# A minibinder against the endodeoxyribonuclease RusA

The target was the crossover junction endodeoxyribonuclease RusA: MSIITAVLELPWTKPPMSMNDRMHWAQKAKLTKRIRAEAGILACRNRLPTGLDHVTVALVYRPRDRRRRDTDNLMPVLKALCDGLVDHGLVTDDTPQWMTKHMPRLDEPHKGTGGAMWLEVTWEVPEAADERQRPAQPAPAATALDTKDHR

The starting design was a 91-residue minibinder: EEEEAEKWFGPRDYGRFRIEWKNGERYELTVEVYRDGDDKVVKFLVRDADKPDAALVLVIRNKDGTVEVKVDAKDGLTVRALIAIVRAALR

Backbone model:
């Protein structure tokens, strides 16, 4: 079993939305919809697969400084991002059968740089994955067998 | 830093993956997809995360249904295993 983590860089240096925001509900809905759409675009641009059986998703925020931040405040961003991954077709739905959402993580600030945000999307590839059972480039012996069969 | 990354991969660097093999080996994969005229090109850069000199560049060019594949492997990477990893990641 191999583990693959896609790293999707997000276009934000700080969270675009927080659980503590006292934004009008219509503005929050519009922003949520925008984040969801951006996640779908990023998934496509980053060539994420579709039709996986299960993924684990972690939102990571590297703040610019060490001020106290509560990771729970990132949950609305994580939810919107995950909805966008489902829109891409990464998995069928965001329920626990298909997706595990980790609590967002705070990384160490880098002195002299601004903040950064990214999404870590992780899945497993079984040992009997398609590539192992049907090599993309057959071994010389396998190629010889295929040639003799005259497809 | 972003400028330097764009220099290496250009504005078409579209995917970054960390891969942990079942034996604990770790790889980094960068995927770029772009068009060169009418051709669709997919470029893969695979590096051994623990051996920075061990790398593989795989370029797949599709020109009107004709597929060309070029491979430049460096320092002990097995092309077959890494192609299998790449195809599984992009499934």
């Amino acid at each position: 079993m191999s583990i693959i983590t896609a790293v999707l860089e997000l276009p934000w240096t700080k969270p675009p939305m927080s659980m503590n925001d006292r934004m009008h509900w219509a503005q929050k809905a519009k922003l949520t919809k925008r984040i969801r759409a951006e996640a779908g675009i990023l998934a496509c641009r980053n060539r994420l697969p579709t039709g996986l059986d299960h993924v684990t998703v972690a939102l990571v925020y590297r703040p610019r400084d060490r001020r106290r931040r509560d990771t729970d405040n990132l949950m609305p961003v994580l939810k919107a991002l995950c909805d966008g991954l489902v829109d891409h077709g990464l998995v069928t739905d965001d329920t626990p059968q298909w997706m595990t959402k980790h609590m967002p993580r705070l990384d160490e600030p880098h002195k002299g740089t601004g903040g950064a945000m990214w999404l870590e999307v992780t899945w497993e590839v079984p040992e009997a994955a398609d590539e192992r059972q049907r090599p993309a480039q057959p071994a010389p012996a396998a190629t010889a067998l295929d040639t003799k069969d005259h497809r | 830093e972003e400028e330097e990354a764009e220099k290496w991969f250009g504005p078409r660097d579209y995917g970054r993956f960390r891969i942990e093999w079942k034996n604990g080996e770790r790889y980094e994969l960068t995927v770029e997809v772009y068009r060169d005229g009418d051709d669709k090109v997919v470029k893969f850069l695979v590096r051994d995360a623990d051996k920075p000199d061990a790398a593989l560049v795989l370029v797949i060019r599709n020109k009107d249904g004709t597929v060309e594949v070029k491979v430049d492997a460096k320092d002990g990477l097995t092309v077959r295993a890494l192609i299998a990893i790449v195809r599984a990641a992009l499934r």

In the starting model, the binder's first strand paired with a strand near the target's N-terminus, with backbone hydrogen bonds joining binder R16, R18 and E20 to target V7, T5 and I3, respectively. Binder F17, I19 and W21 added side-chain packing along this seam. The following loop reached target M1 and E127, while the binder's helix met target R47, V125 and E131.

All structures and binding outcomes described here were computed, and none was measured. At each step, a script applied one or two mutations to the running best, which was replaced only if the variant outperformed it.

## The paired strand and its adjoining loop

The first step combined R18M with L90M. Binder R18 had formed a salt bridge with target E120 alongside its backbone bond, and binder L90 had rested against target R47. The variant underperformed the starting design in silico and could not be placed reliably on the target. Methionine cannot form the salt bridge, which may explain the loss, although the two mutations were not separated.

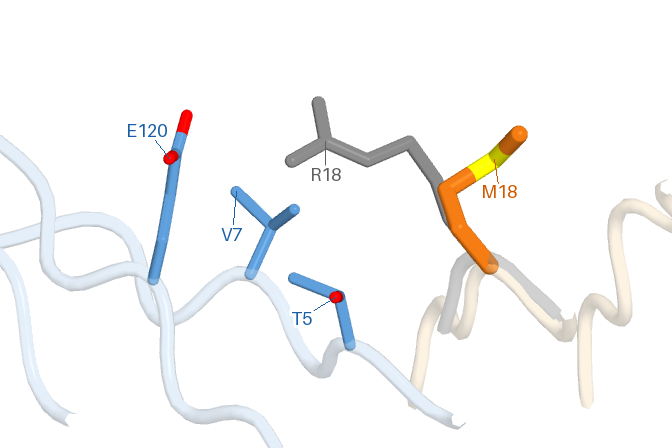
R18M beside target T5, V7 and E120, with the old side chain in gray, the new one in orange and target residues in blue. Dashes in these pictures mark polar contacts in a single prediction; the text counts only contacts that most of the models share.

K22S shortened a loop lysine that had touched target M1, formed a salt bridge with target E127 and lain near the like charge of target R132. This mutation was predicted to improve binding and was carried forward. The serine hydrogen-bonded to target E127 through both backbone and side chain. As the pose shifted, binder W21 also reached that glutamate, while binder V33 and L90 lost their packing against target R47. A compact hydrogen-bonding residue, free of the charge repulsion, apparently suited this spot better than a long cation.

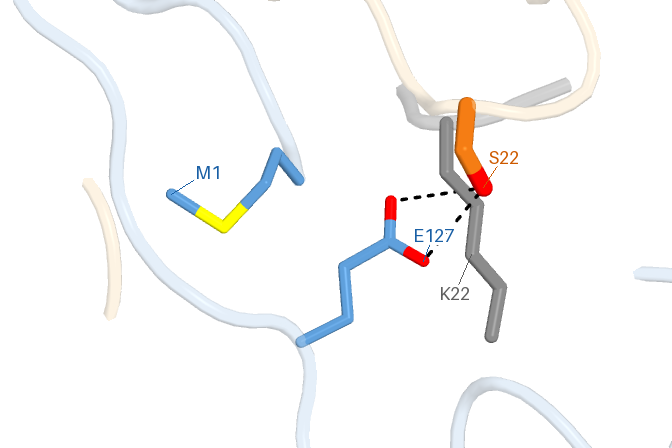
K22S near target M1 and E127, with the old binder superimposed on the new pose.

Next came F17S and G76N. The ring of binder F17 had lain against target A6 and W123, whereas G76, in a binder loop, had no persistent partner. The pair scored far below the running best, and no dependable pose emerged. The likelier cause was the loss of a large hydrophobic side chain from the seam, though a contribution from G76N could not be excluded.

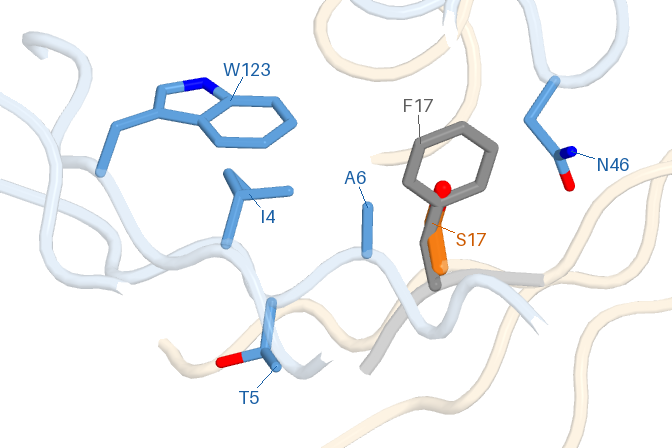
F17S overlaid on the earlier pose, among target I4, T5, A6, N46 and W123.

N23Q and L77M altered two loop residues, neither in regular contact with the target. Together they were predicted to be severely damaging, leaving the binding mode uncertain. The contacts offered no explanation.

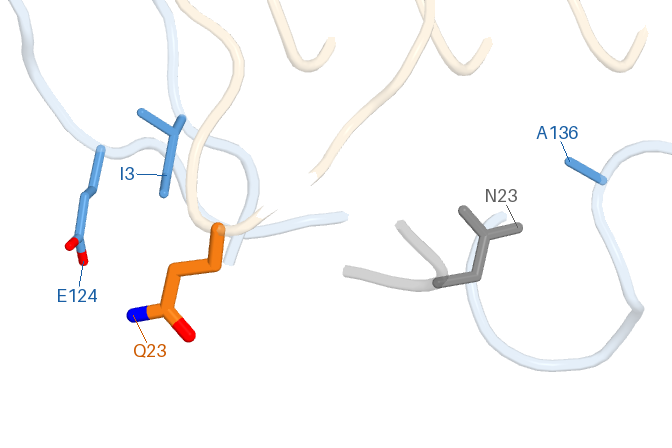
N23Q overlaid on the earlier pose, with target I3, E124 and A136.

## The strand and the surrounding scaffold

K7E reversed the charge of a loop residue that had no lasting contact with the target. It was predicted to be tolerated, without gain, and was not kept. Although the pose moved, the glutamate found no partner either, suggesting that charge mattered little here.

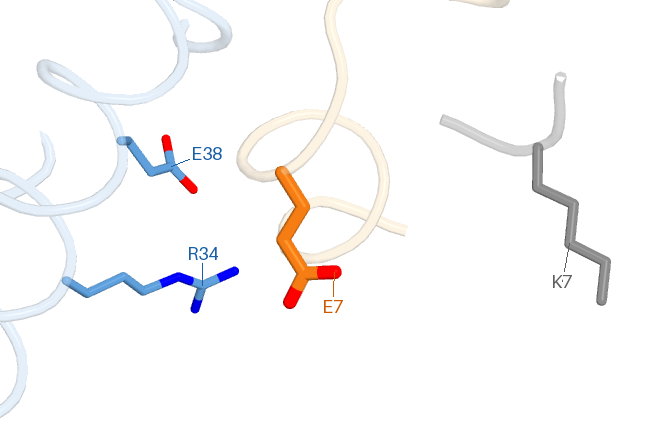
K7E with target R34 and E38, the old binder superimposed on the new pose.

The following step introduced Y14N and S22R. Binder Y14 had only grazed target R45 and N46, while binder S22 held the hydrogen bonds to target E127. This variant was a poorer predicted binder than the running best. In a shifted pose, the asparagine kept the same marginal contacts, but the arginine lay against target M1 without bonding to the glutamate. Those lost bonds were the more plausible cause, in keeping with the earlier advantage of serine over lysine.

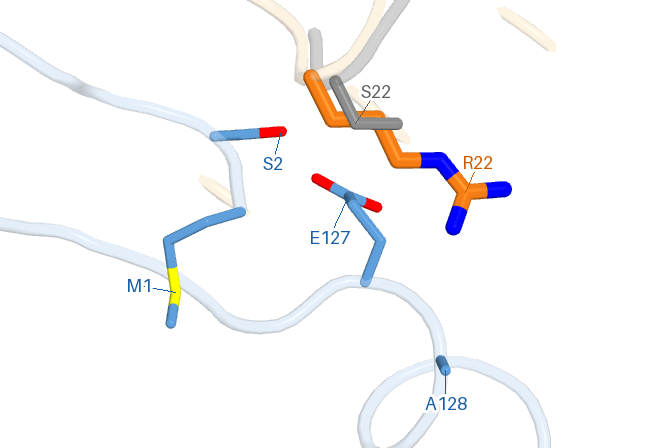
S22R near target M1, S2, E127 and A128, with the old binder superimposed on the new pose.

R16I and R18N replaced both arginines of the paired strand, which had bonded to the backbone of target V7 and T5 and formed salt bridges with target E9 and E120. Predicted binding was greatly impaired, and the model gave no trustworthy arrangement of the chains. Both replacements could in principle still make backbone bonds, so the result suggested that the pairing also relied on charge complementarity. Asparagine's low strand propensity may have added to the loss.

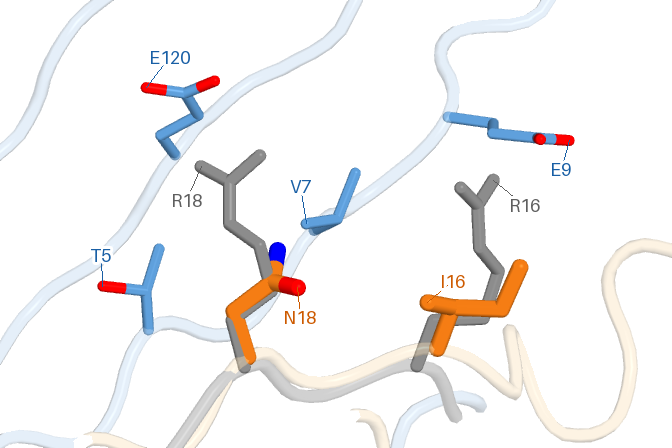
R16I and R18N overlaid on the earlier pose, opposite target T5, V7, E9 and E120.

R61N changed an arginine on the fourth strand that had no stable target partner. The variant scored level with the running best, which was retained. The asparagine likewise stayed out of contact, as expected for a position outside the interface.

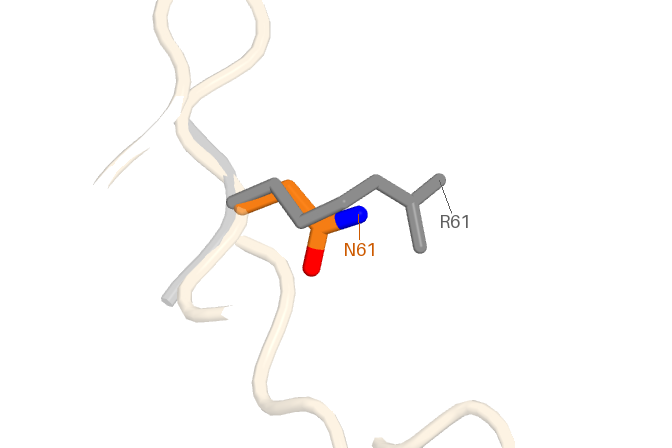
R61N, with no target residue near enough to be drawn.

E20D was then paired with Y27S. Binder E20 had bonded through its backbone to target I3, and Y27, on the binder's second strand, had made no consistent contact. The combination underperformed in silico, and its placement was uncertain. Aspartate favors strands less than glutamate does, and losing the tyrosine could have loosened the binder's sheet, so either mutation might have disturbed the pairing.

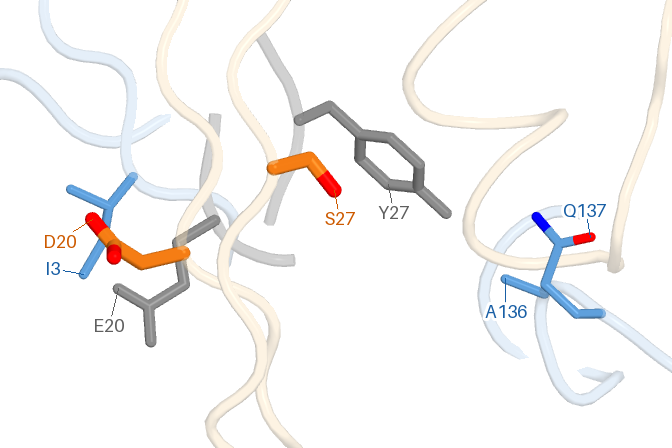
E20D and Y27S overlaid on the earlier pose, with target I3, A136 and Q137.

On the second strand, R35D reversed the charge of a residue with no regular target contact. Its predicted effect was neutral, and it was not adopted. The aspartate remained unengaged, and although a shift in pose brought binder W21 against target E131 and P135, the added contacts gave no evident benefit.

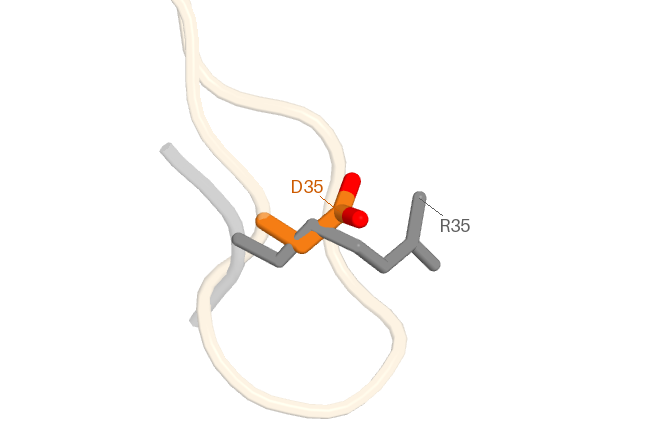
R35D, with no target residue within drawing range.

G76S returned to the loop glycine, which lacked a persistent partner. It scored about the same as the running best, so glycine stayed. The pose shifted without the serine engaging the target. Glycine thus seemed dispensable, which pointed further toward F17S in the earlier pair, although asparagine was never tested alone.

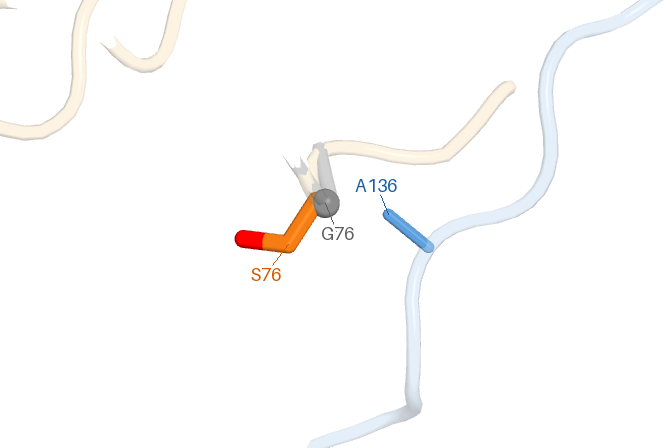
G76S with target A136, the old binder superimposed on the new pose.

## The loop facing target E127 and the aromatic side chains

S22T and Y27F were both chemically conservative. The first added a methyl group to the serine bonded to target E127, and the second removed a hydroxyl from a tyrosine with no steady partner. The variant was a much poorer predicted binder, with no reliable pose. Threonine's branching may have been incompatible with the loop's geometry, but the tyrosine hydroxyl could also have mattered, since both variants lacking it lost ground.

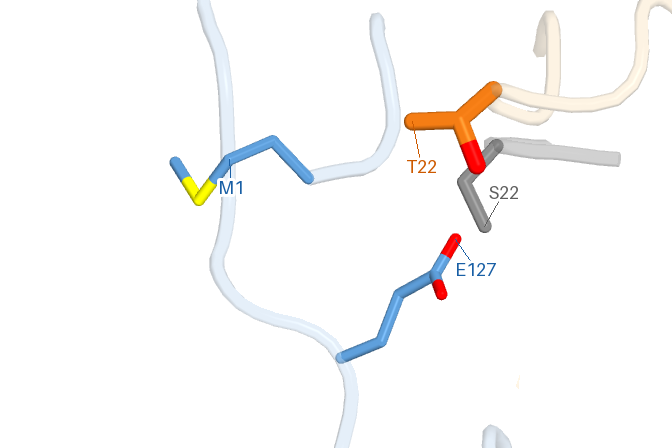
S22T overlaid on the earlier pose, beside target M1 and E127.

Another step joined W8D to S22Y, replacing a loop tryptophan that had brushed target R45 as well as the serine bonded to target E127. It scored far below the running best, and the complex was poorly defined. A bulky ring probably could not reproduce the serine's close hydrogen bonds, while exchanging tryptophan for a small acid may have carried its own cost.

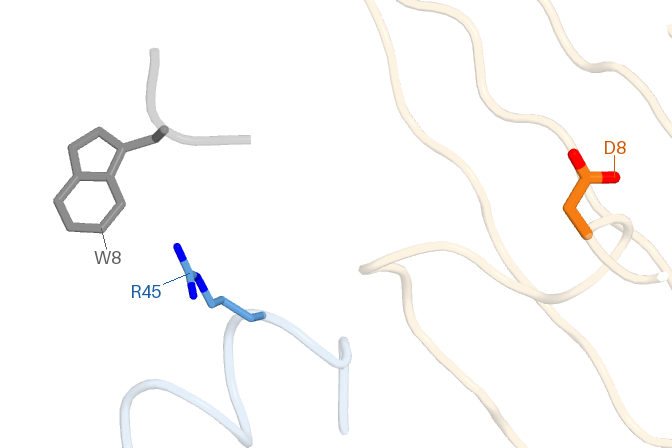
W8D overlaid on the earlier pose, near target R45.

F17Y and E20W both fell on the paired strand, where the phenylalanine had packed against target A6 and W123 and the glutamate had bonded to the backbone of target I3. They were predicted to be highly damaging, and no credible pose was obtained. A hydroxyl in a hydrophobic contact or an indole crowding the seam could each account for this.

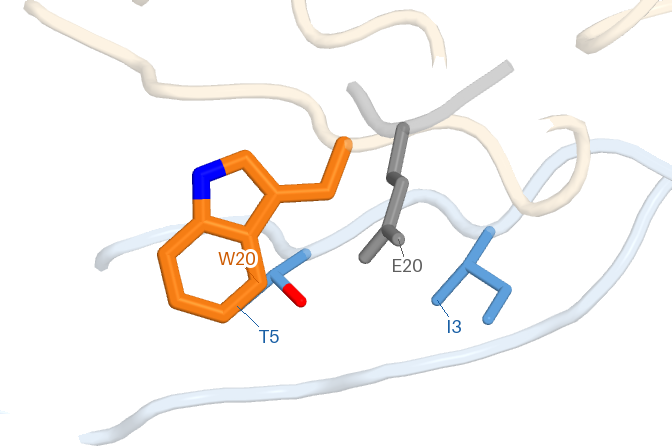
E20W overlaid on the earlier pose, opposite target I3 and T5.

## The patch around target N46 and R47

G15M was introduced with D72S. Binder G15, on the first strand, had only skimmed target N46, and binder D72, on the fifth, had no sustained contact. This variant outperformed the running best in silico by a wide margin and replaced it. The methionine packed against target N46 and R47, the serine remained unengaged, and a shift in pose brought binder R80 against target R134 despite their like charges. The gain most plausibly came from a flexible side chain filling space that glycine had left empty, though G15M was not tested alone.

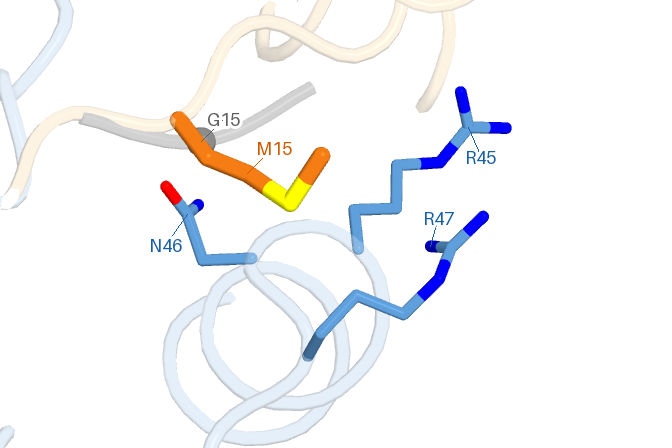
G15M beside target R45, N46 and R47.

M15Y and R80E then changed that methionine, which lay against target N46 and R47, and the helix arginine that touched target R134. The pair was predicted to impair binding sharply and was discarded. In the altered pose, the tyrosine still met target N46 and hydrogen-bonded to the backbone of target R45, but no longer packed against target R47. The glutamate made no stable contact, despite its complementary charge. Lost packing at either position may have outweighed both the new bond and the relief of repulsion.

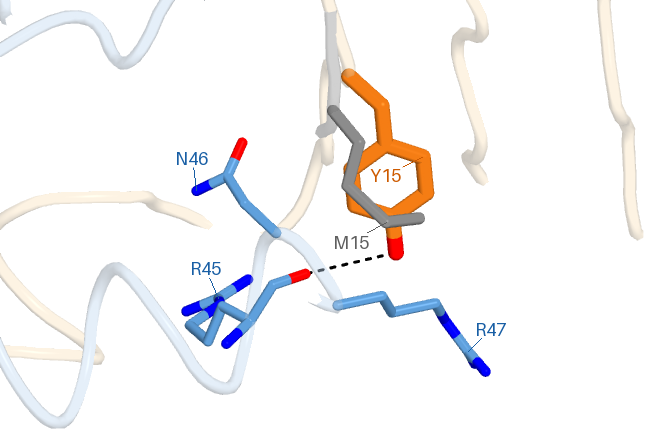
M15Y beside target R45, N46 and R47.

K70L and L90F replaced a fifth-strand lysine that had no regular partner and a helix leucine that by then only grazed target R47. The combination was predicted to be advantageous, and both mutations were kept. The phenylalanine packed against target R47, while the new leucine stayed out of contact. Aromatic rings interact favorably with arginine, making L90F the likelier contributor, although an indirect effect of K70L remained possible.

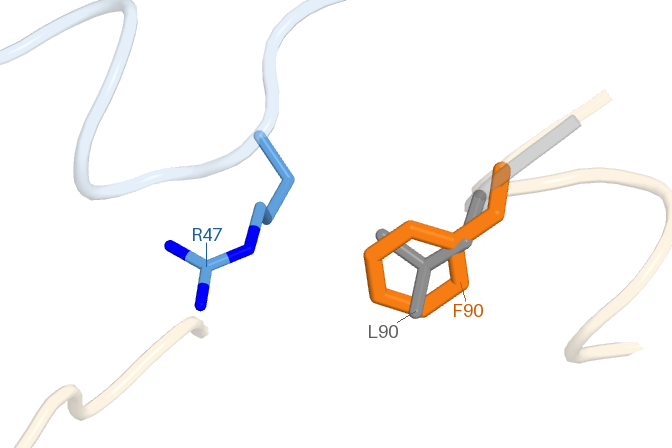
L90F beside target R47.

## The interface as a whole

The best design overall carried G15M, K22S, K70L, D72S and L90F, and it scored far above the starting design. Its confidently modelled interface retained the strand pairing and also involved the binder's N-terminal region. Binder W8 lay against target P11 and E38, and binder F9 against target I41, L42 and R45. The backbone of binder G10 bonded to target R45, and binder D13 formed salt bridges with target R45 and R47. At the other end of the chain, binder R87 paired with target E131, and binder R91 rested on target V125.

Its sequence was: EEEEAEKWFGPRDYMRFRIEWSNGERYELTVEVYRDGDDKVVKFLVRDADKPDAALVLVIRNKDGTVEVLVSAKDGLTVRALIAIVRAAFR

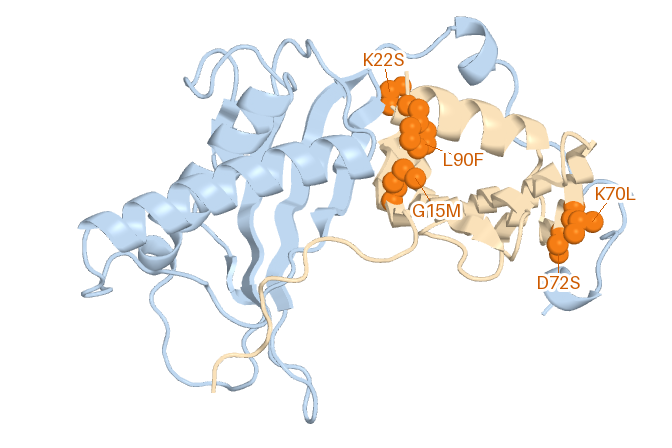
The final complex, with the target in pale blue, the binder in pale orange and the side chains that differ from the start as orange spheres.

Taken together, the predictions favored a binder that paired a strand with target I3, T5 and V7. On that strand they favored arginines at binder positions 16 and 18 facing target E9 and E120, phenylalanine at 17 against target A6, and glutamate retained at 20. Around this core, they preferred a small hydrogen-bonding serine at binder position 22 for target E127, a flexible methionine at 15 for target N46 and R47, and an aromatic ring at 90 for target R47.

The predictions disfavored variants that removed the strand's salt bridges, made binder position 17 more polar, enlarged the serine at 22 or placed tyrosine at 15. Charge changes at binder positions 7, 35 and 61 made little difference, but residues outside the contact surface were not always safe to alter, as N23Q with L77M showed. Among the gains, only K22S was isolated, so the other preferences remain inferences from paired mutations and modelled contacts.